The target was the copper chaperone PCu(A)C from Hyphomicrobiales.

Target sequence: MVHAFVAPTEKVGSDIPLHLTVMNRAAEADALVRFRCPFANFSERVTVDKGGEGPPSKRPVQTIAVKAAGETALTPEGMHVMLLQTRQPLVAGERFSCSASFRKAGAMEVPVEVRAAN

Starting minibinder: SLKQIERSSKRPGKTLKKAAKKKGYSVKKVEKKVLKIIKKKGLDPKKGKKAFKEARKLAKREGKDYYEAMFMIFAKDPKLADVLQDAMDDVRQ

Backbone model:
């Protein structure tokens, strides 16, 4: 099971972080290998590099680990999905059907809500 | 805006370029993979070939890397953007 949202965004063509929580009930760990939303042209799995001077930077990763038998929070502070080049403004209350692919669990629909973070 | 899309295409362009280099794939090999996905999705391969031409023109005109230009061009059509996403993910596997 997954819970997902993005913040409202006015500007078309924006890159925005996805807030995603993955519940993996399986005894084995899994990995997120793909993510797609209709409101963005592309997506990229990234991690945040905080070492060195200057602001934190985002670096692409091939997959994002999902722990066995539990919740994994994929939020902008760590490994997460960036949704690239939004096609439309994103207004609070909108919902979109996106898709995620996991190495073991396969593909699944992910409802993504547009809402402010609490 | 065009500047926002331009900036956002640079990172995925670098990602695909690095992945292709790691696999030893030429630009032509990547283009063939894109065309295979276009056909698999029931889309017209002429749209892909036209987009490759436009990306080459854009790259020359703007002094941009070809893969970055490809992301800029494919972004114009949601179905082609989806194809390019699948191609990038497949090359990275």
């Amino acid at each position: 099971m997954v819970h997902a949202f993005v913040a409202p965004t006015e500007k078309v063509g924006s890159d925005i972080p996805l807030h995603l929580t993955v519940m993996n009930r399986a005894a084995e760990a899994d990995a997120l290998v793909r993510f797609r939303c209709p409101f963005a042209n592309f997506s990229e799995r990234v991690t945040v590099d905080k070492g060195g001077e200057g602001p934190p930077s985002k670096r692409p990763v091939q997959t994002i680990a999902v722990k066995a038998a539990g919740e994994t929070a994929l939020t902008p502070e760590g490994m997460h999905v960036m949704l690239l080049q939004t096609r439309q403004p994103l207004v609070a209350g909108e919902r979109f059907s996106c898709s995620a692919s996991f190495r073991k669990a396969g593909a699944m629909e992910v409802p993504v809500e547009v809402r402010a973070a609490n | 805006s065009l500047k926002q899309i331009e900036r956002s295409s640079k990172r995925p362009g670098k990602t695909l370029k690095k992945a292709a280099k790691k696999k030893g794939y030429s630009v032509k090999k990547v283009e063939k993979k894109v065309l295979k996905i276009i056909k698999k999705k029931g889309l017209d391969p002429k749209k892909g070939k036209k987009a490759f031409k436009e990306a080459r023109k854009l790259a020359k005109r703007e002094g941009k890397d070809y893969y970055e230009a490809m992301f800029m061009i494919f972004a114009k059509d949601p179905k082609l953007a989806d194809v390019l996403q699948d191609a990038m993910d497949d090359v990275r596997q």

All the structures and binding effects that follow came from computation, and none was measured.

The first variant combined Ser9His and Ala81Trp, and here predicted binding dropped sharply. The binder's Ser9, on helix 1, had hydrogen-bonded to target Gln85, while Ala81, on helix 5, had rested against target Asn41 and Phe42. Afterward the binder could not be placed reliably. Tryptophan may have been too big for the alanine's space, but either substitution could have been responsible.

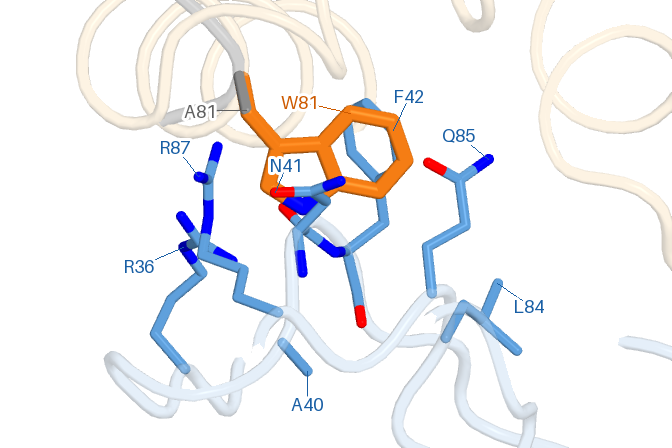
Ala81Trp laid onto the earlier pose near target Asn41 and Phe42, with the old side chain gray, the new one orange and target residues blue. Only one of the repeated predictions is pictured each time, with dashes for its possible hydrogen bonds; the discussion ignores those that don't recur across predictions.

With Arg92Met, the binder was predicted to hold the target much more tightly. On helix 5, Arg92 had hydrogen-bonded to the backbone of target Val61, but it had also put a positive charge beside target Arg45. Methionine gave up that bond and kept the one from its own backbone to target Gln62. Relief of charge repulsion was probably part of the gain, and this became the best design so far.

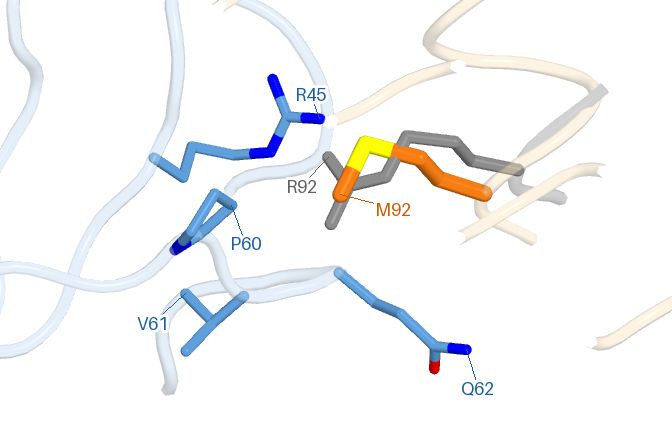
Arg92Met beside target Arg45, Val61 and Gln62.

Ala75Ile with Gln85Glu, added to that design, seemed strongly unfavorable to predicted binding. On helix 4, Ile75 still touched target Phe42, but its backbone bonded to target Asn41 instead of Arg87. On helix 5, Glu85 gained a salt bridge with target Arg36 but lost glutamine's hydrogen bond to the backbone of target Ser43. The binder shifted, so an attractive new charge pair had not ensured a better overall fit.

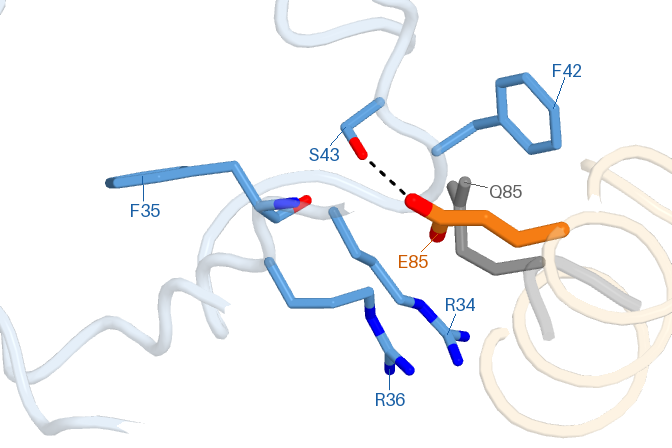
Gln85Glu among target Arg36, Phe42 and Ser43.

With Arg11Glu and Gln85Leu in place, modelled binding fell steeply, and no dependable pose emerged. The binder's Arg11, on helix 1, had lain against target Glu44, where a glutamate might be repelled. Leucine, meanwhile, had no side-chain group able to reproduce glutamine's bond to the backbone of target Ser43. Either could have mattered.

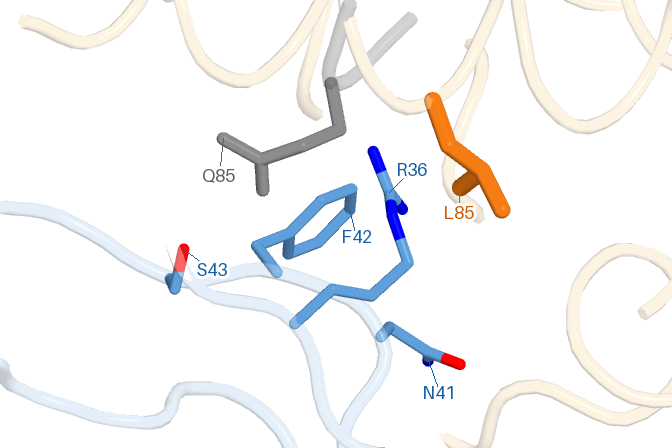
Gln85Leu with target Arg36, Phe42 and Ser43.

Gln85Ser with Met92His gave what was predicted to be a far worse binder. Serine retained the contacts with target Arg36, Phe42 and the Ser43 backbone. Histidine kept the backbone bond to target Gln62 and added packing on target Pro60. Some packing was lost elsewhere, but the contacts did not explain so large a drop.

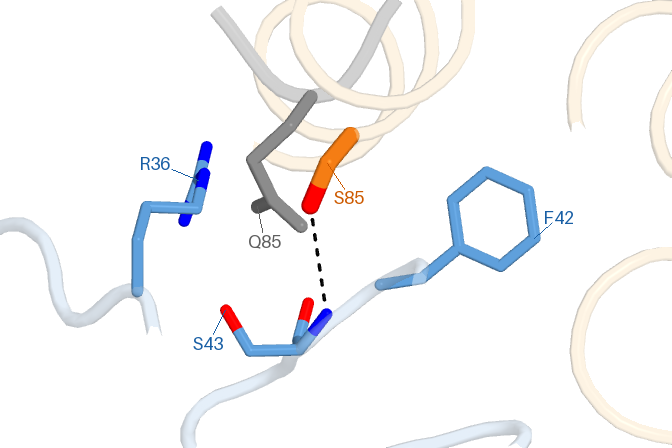
Gln85Ser next to target Arg36, Phe42 and Ser43.

Ala75Asn with Gln85Glu seemed to hurt computed binding badly. The binder adopted a different pose, in which both positions left target Phe42. Asn75 only grazed target Gln62, and Glu85 paired with target Arg36 and Arg45. The arginines may have drawn the new acid toward them, though the asparagine could also have unsettled the original fit.

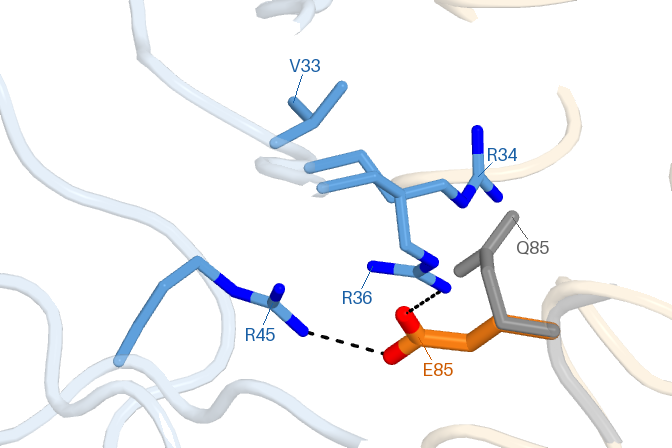
Gln85Glu near target Arg34, Arg36 and Arg45, with the old binder laid onto the new pose.

Next came Ser8Ile, and here predicted binding went down. On helix 1, the serine had just brushed target Asp15, whereas isoleucine pressed against target Glu44. Elsewhere, binder Leu84 lost its packing on target Phe42. A bulky, greasy group beside an acid may have offered little in return for that disturbance.

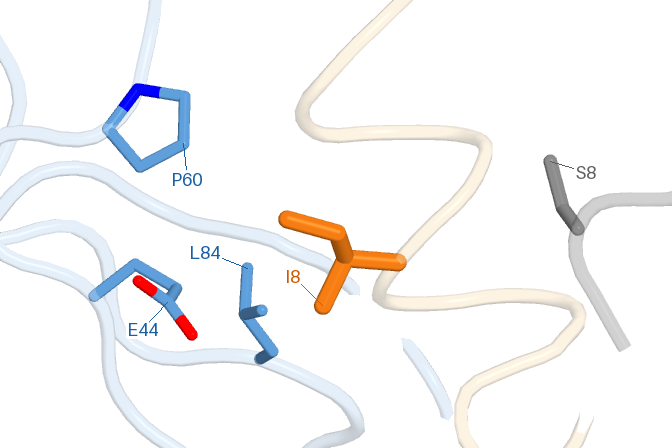
Ser8Ile near target Glu44, Pro60 and Leu84, with the old binder laid onto the new pose.

With Thr15Ile and Asp89Leu, the modelled binder appeared to bind much less tightly. On helix 1, Ile15 stayed against target Pro60 but lost threonine's hydrogen bond to target Glu44. On helix 5, Leu89 stayed against target Arg34 but lost aspartate's salt bridges to that arginine and Arg45. Packing alone apparently could not replace the polar contacts, though each substitution's share was unclear.

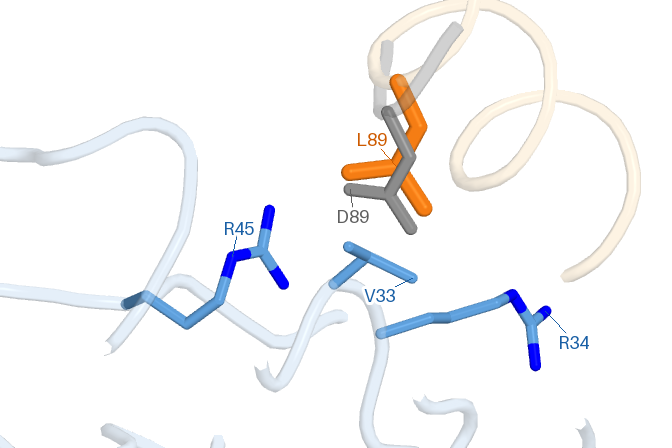
Asp89Leu facing target Arg34 and Arg45.

Asp82Gln, placed in the best design so far, seemed inconsequential for predicted binding. The aspartate, on helix 5, had formed a salt bridge with target Arg36, which glutamine scarcely reached. That bridge was apparently dispensable in this setting, and the substitution was not kept.

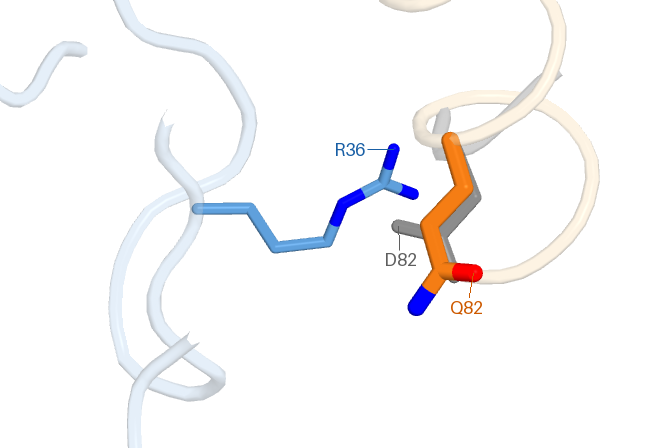
Asp82Gln beside target Arg36.

With Pro78Gln and Gln85Asp in place, computed binding fell a long way. Pro78, on helix 5, had leaned on target Arg87. In the variant's different pose, Gln78 hydrogen-bonded to target Arg45 and Val61, while Asp85 left target Phe42 and Ser43 to pair with Arg34 and Arg36. Again, new salt bridges came with a poorer arrangement overall.

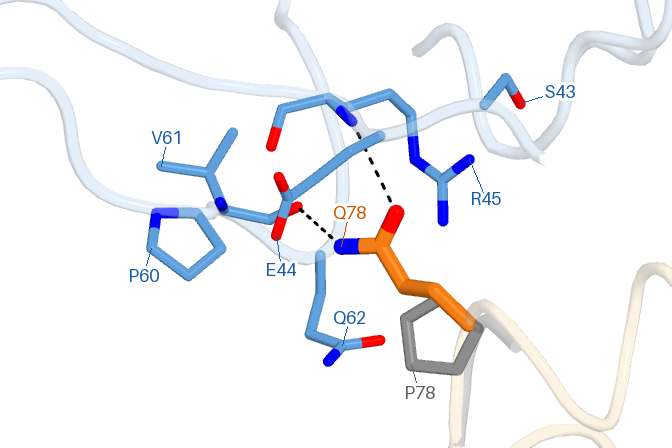
Pro78Gln near target Glu44, Arg45 and Val61, with the old binder laid onto the new pose.

Ala75Gly made a better binder, according to the prediction. Removing the methyl group ended this position's packing on target Asn41 and Phe42, and its backbone bonded to Asn41 rather than target Arg87. Binder Gln85 gained a hydrogen bond to target Arg36, and Met92 reached target Pro60. Glycine perhaps let helix 4 settle more comfortably, and it was carried forward with Met92.

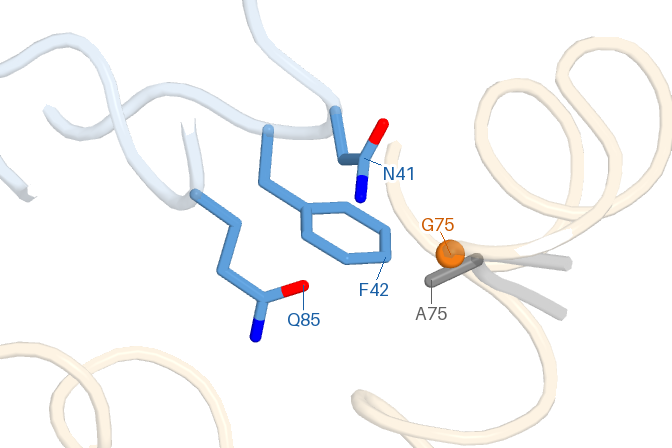
Ala75Gly against target Asn41 and Phe42.

Asp89Leu, now on its own, seemed to damage predicted binding severely. The salt bridges to target Arg34 and Arg45 gave way to simple packing on Arg34, and the binder shifted. This suggested that an acid mattered here, and that this substitution could have explained much of the earlier loss alongside Thr15Ile.

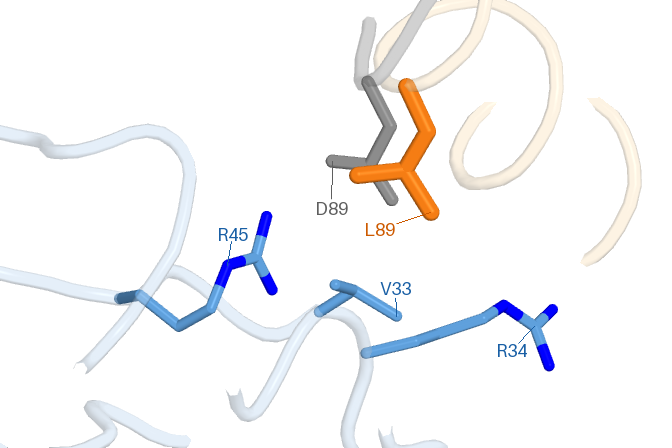
Asp89Leu with target Val33, Arg34 and Arg45.

Then came Arg11Ile with Gln85Asn, and here predicted binding rose. Arg11 had by now been salt-bridging target Glu44 and contacting target Lys58; isoleucine lay against target Asp15 and Leu84 instead. The shorter Asn85 lost the hydrogen bond to target Arg36, but preserved the packing on Arg36 and Phe42 and the bond to the Ser43 backbone. Binder Asp86 and Asp89 also gained bridges to target Arg36. Hydrophobic contact and better charge pairing may both have helped, and the two substitutions were kept together.

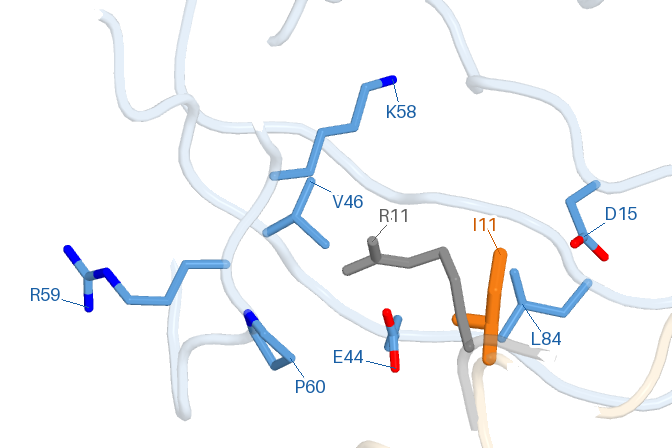
Arg11Ile among target Asp15, Glu44, Lys58 and Leu84.

With Phe71Leu, the binder was expected to bind far less tightly. Both side chains, on helix 4, touched target Phe42, but in the variant binder Ile11 lost contact with target Leu84. A broad aromatic ring probably matched the target's phenylalanine in a way the smaller, branched leucine could not.

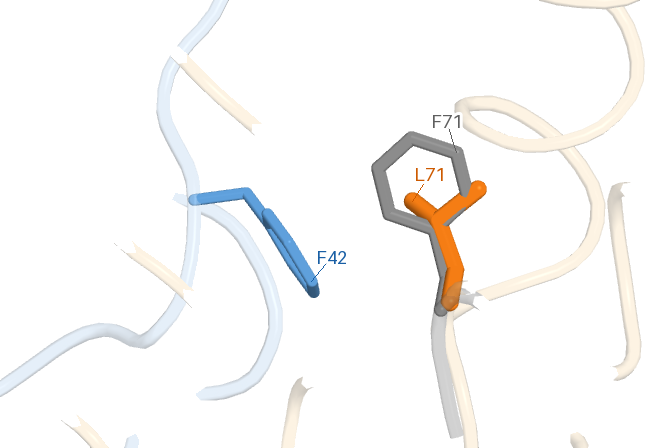
Phe71Leu against target Phe42.

Ser1Asn seemed to make no real difference to modelled binding. At the binder's amino terminus, serine had only skimmed target Val12, and asparagine made no lasting contact. There was presumably little to gain or lose, and the serine stayed.

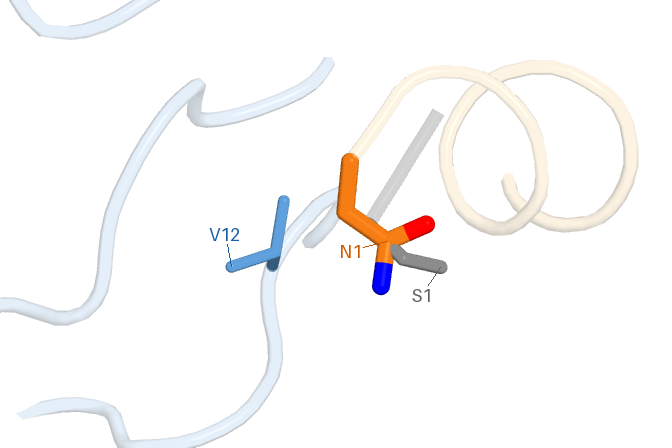
Ser1Asn near target Val12.

With Lys76Glu and Gln93Leu in place, predicted binding fell. Position 76, on helix 4, hardly reached target Arg87 with either charge. The terminal Leu93 packed against target Gln62, which glutamine had only grazed, but binder Ile11 came away from target Leu84. That distant loss may have contributed, since the local contacts offered no clear explanation.

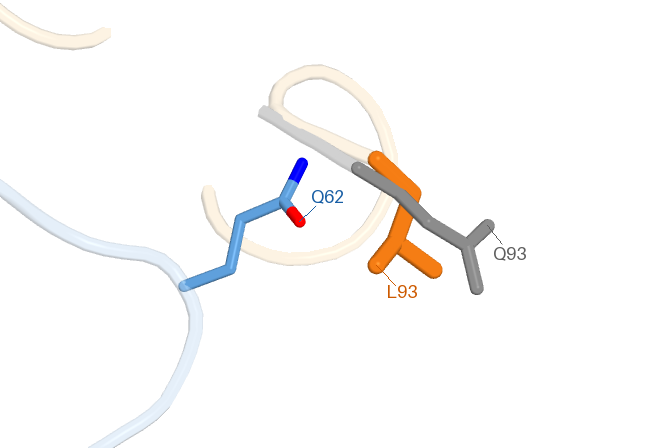
Gln93Leu beside target Gln62.

Met92Leu produced a much worse binder in the prediction. Methionine had been lying on target Pro60 and Val61, with its backbone bonded to target Gln62. Leucine held none of these contacts, and the pose moved. Removing arginine's charge was therefore unlikely to be the whole story here, and methionine's long, flexible chain probably mattered too.

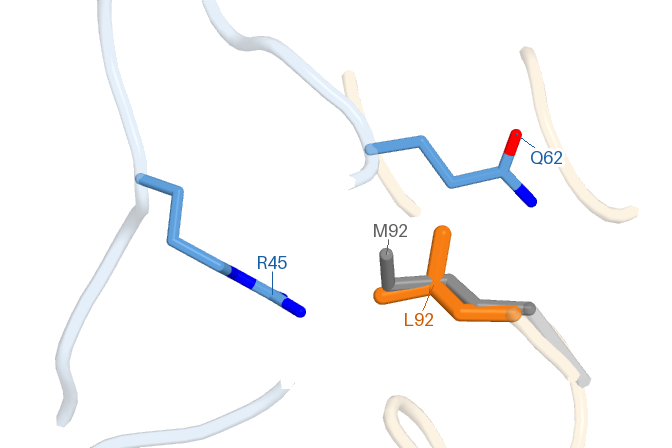
Met92Leu near target Arg45 and Gln62, with the old binder laid onto the new pose.

Ile5Asn with Asn85Glu seemed to hurt computed binding greatly, leaving no trustworthy pose. Ile5, on helix 1, had made a hydrophobic contact with target Val12, which asparagine would suit less well. Asn85 had bonded to the backbone of target Ser43, and glutamate could not act as the same kind of donor. The two effects could not be separated.

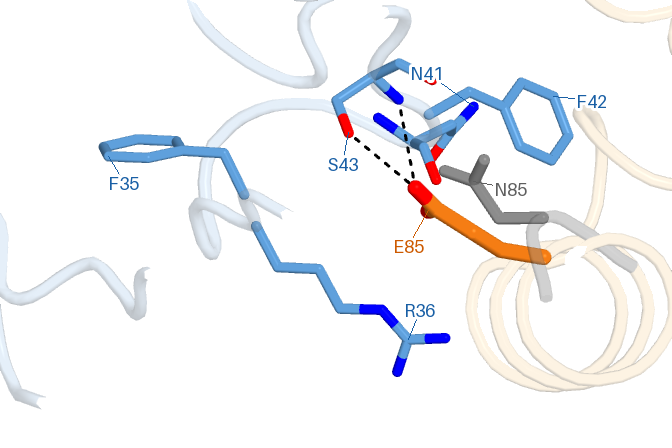
Asn85Glu with target Arg36, Phe42 and Ser43.

Asp86Gln lowered predicted binding sharply. On helix 5, the aspartate had bridged target Arg34 and Arg36, whereas glutamine offered only a hydrogen bond to Arg34. The binder shifted, and its Ile11 lost target Leu84. The negative charge had probably helped hold the helix in register.

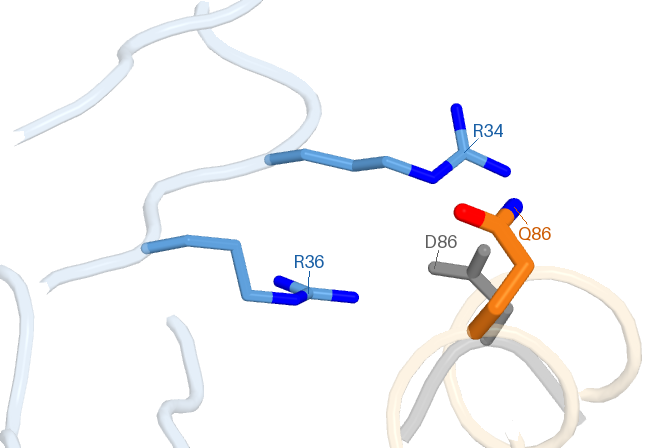
Asp86Gln facing target Arg34 and Arg36.

The best design overall thus carried Arg11Ile, Ala75Gly, Gln85Asn and Arg92Met. It had a confidently modelled interface and was predicted to bind far better than the starting design.

Final sequence: SLKQIERSSKIPGKTLKKAAKKKGYSVKKVEKKVLKIIKKKGLDPKKGKKAFKEARKLAKREGKDYYEAMFMIFGKDPKLADVLNDAMDDVMQ

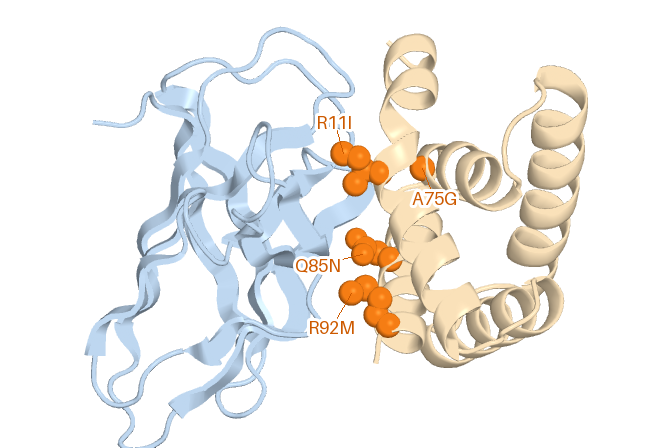
The final complex, with the target pale blue, the binder pale orange and the side chains that differ from the start as orange spheres.

So what did this target want from a binder? The predictions favored acids at binder positions 86 and 89, facing the target's Arg34, Arg36 and Arg45, while the acid at 82 mattered less. Around target Phe42 and Asn41, they favored an aromatic ring at binder position 71 and glycine at 75, with Ala81 and Leu84 completing the packing. At 92 they preferred methionine, neutral and long enough to lie on target Pro60 and Val61. They also favored isoleucine at 11, against target Leu84, together with a short, neutral amide at 85, bonded to the backbone of target Ser43, although neither was tested alone.

The predictions argued against arginine or leucine at binder position 92, isoleucine at 8, leucine at 71, and neutralizing 86 or 89. More tentatively, because the evidence came from paired substitutions, they argued against larger side chains at 75 or 81 and against an acid at 85, however inviting the nearby arginines looked.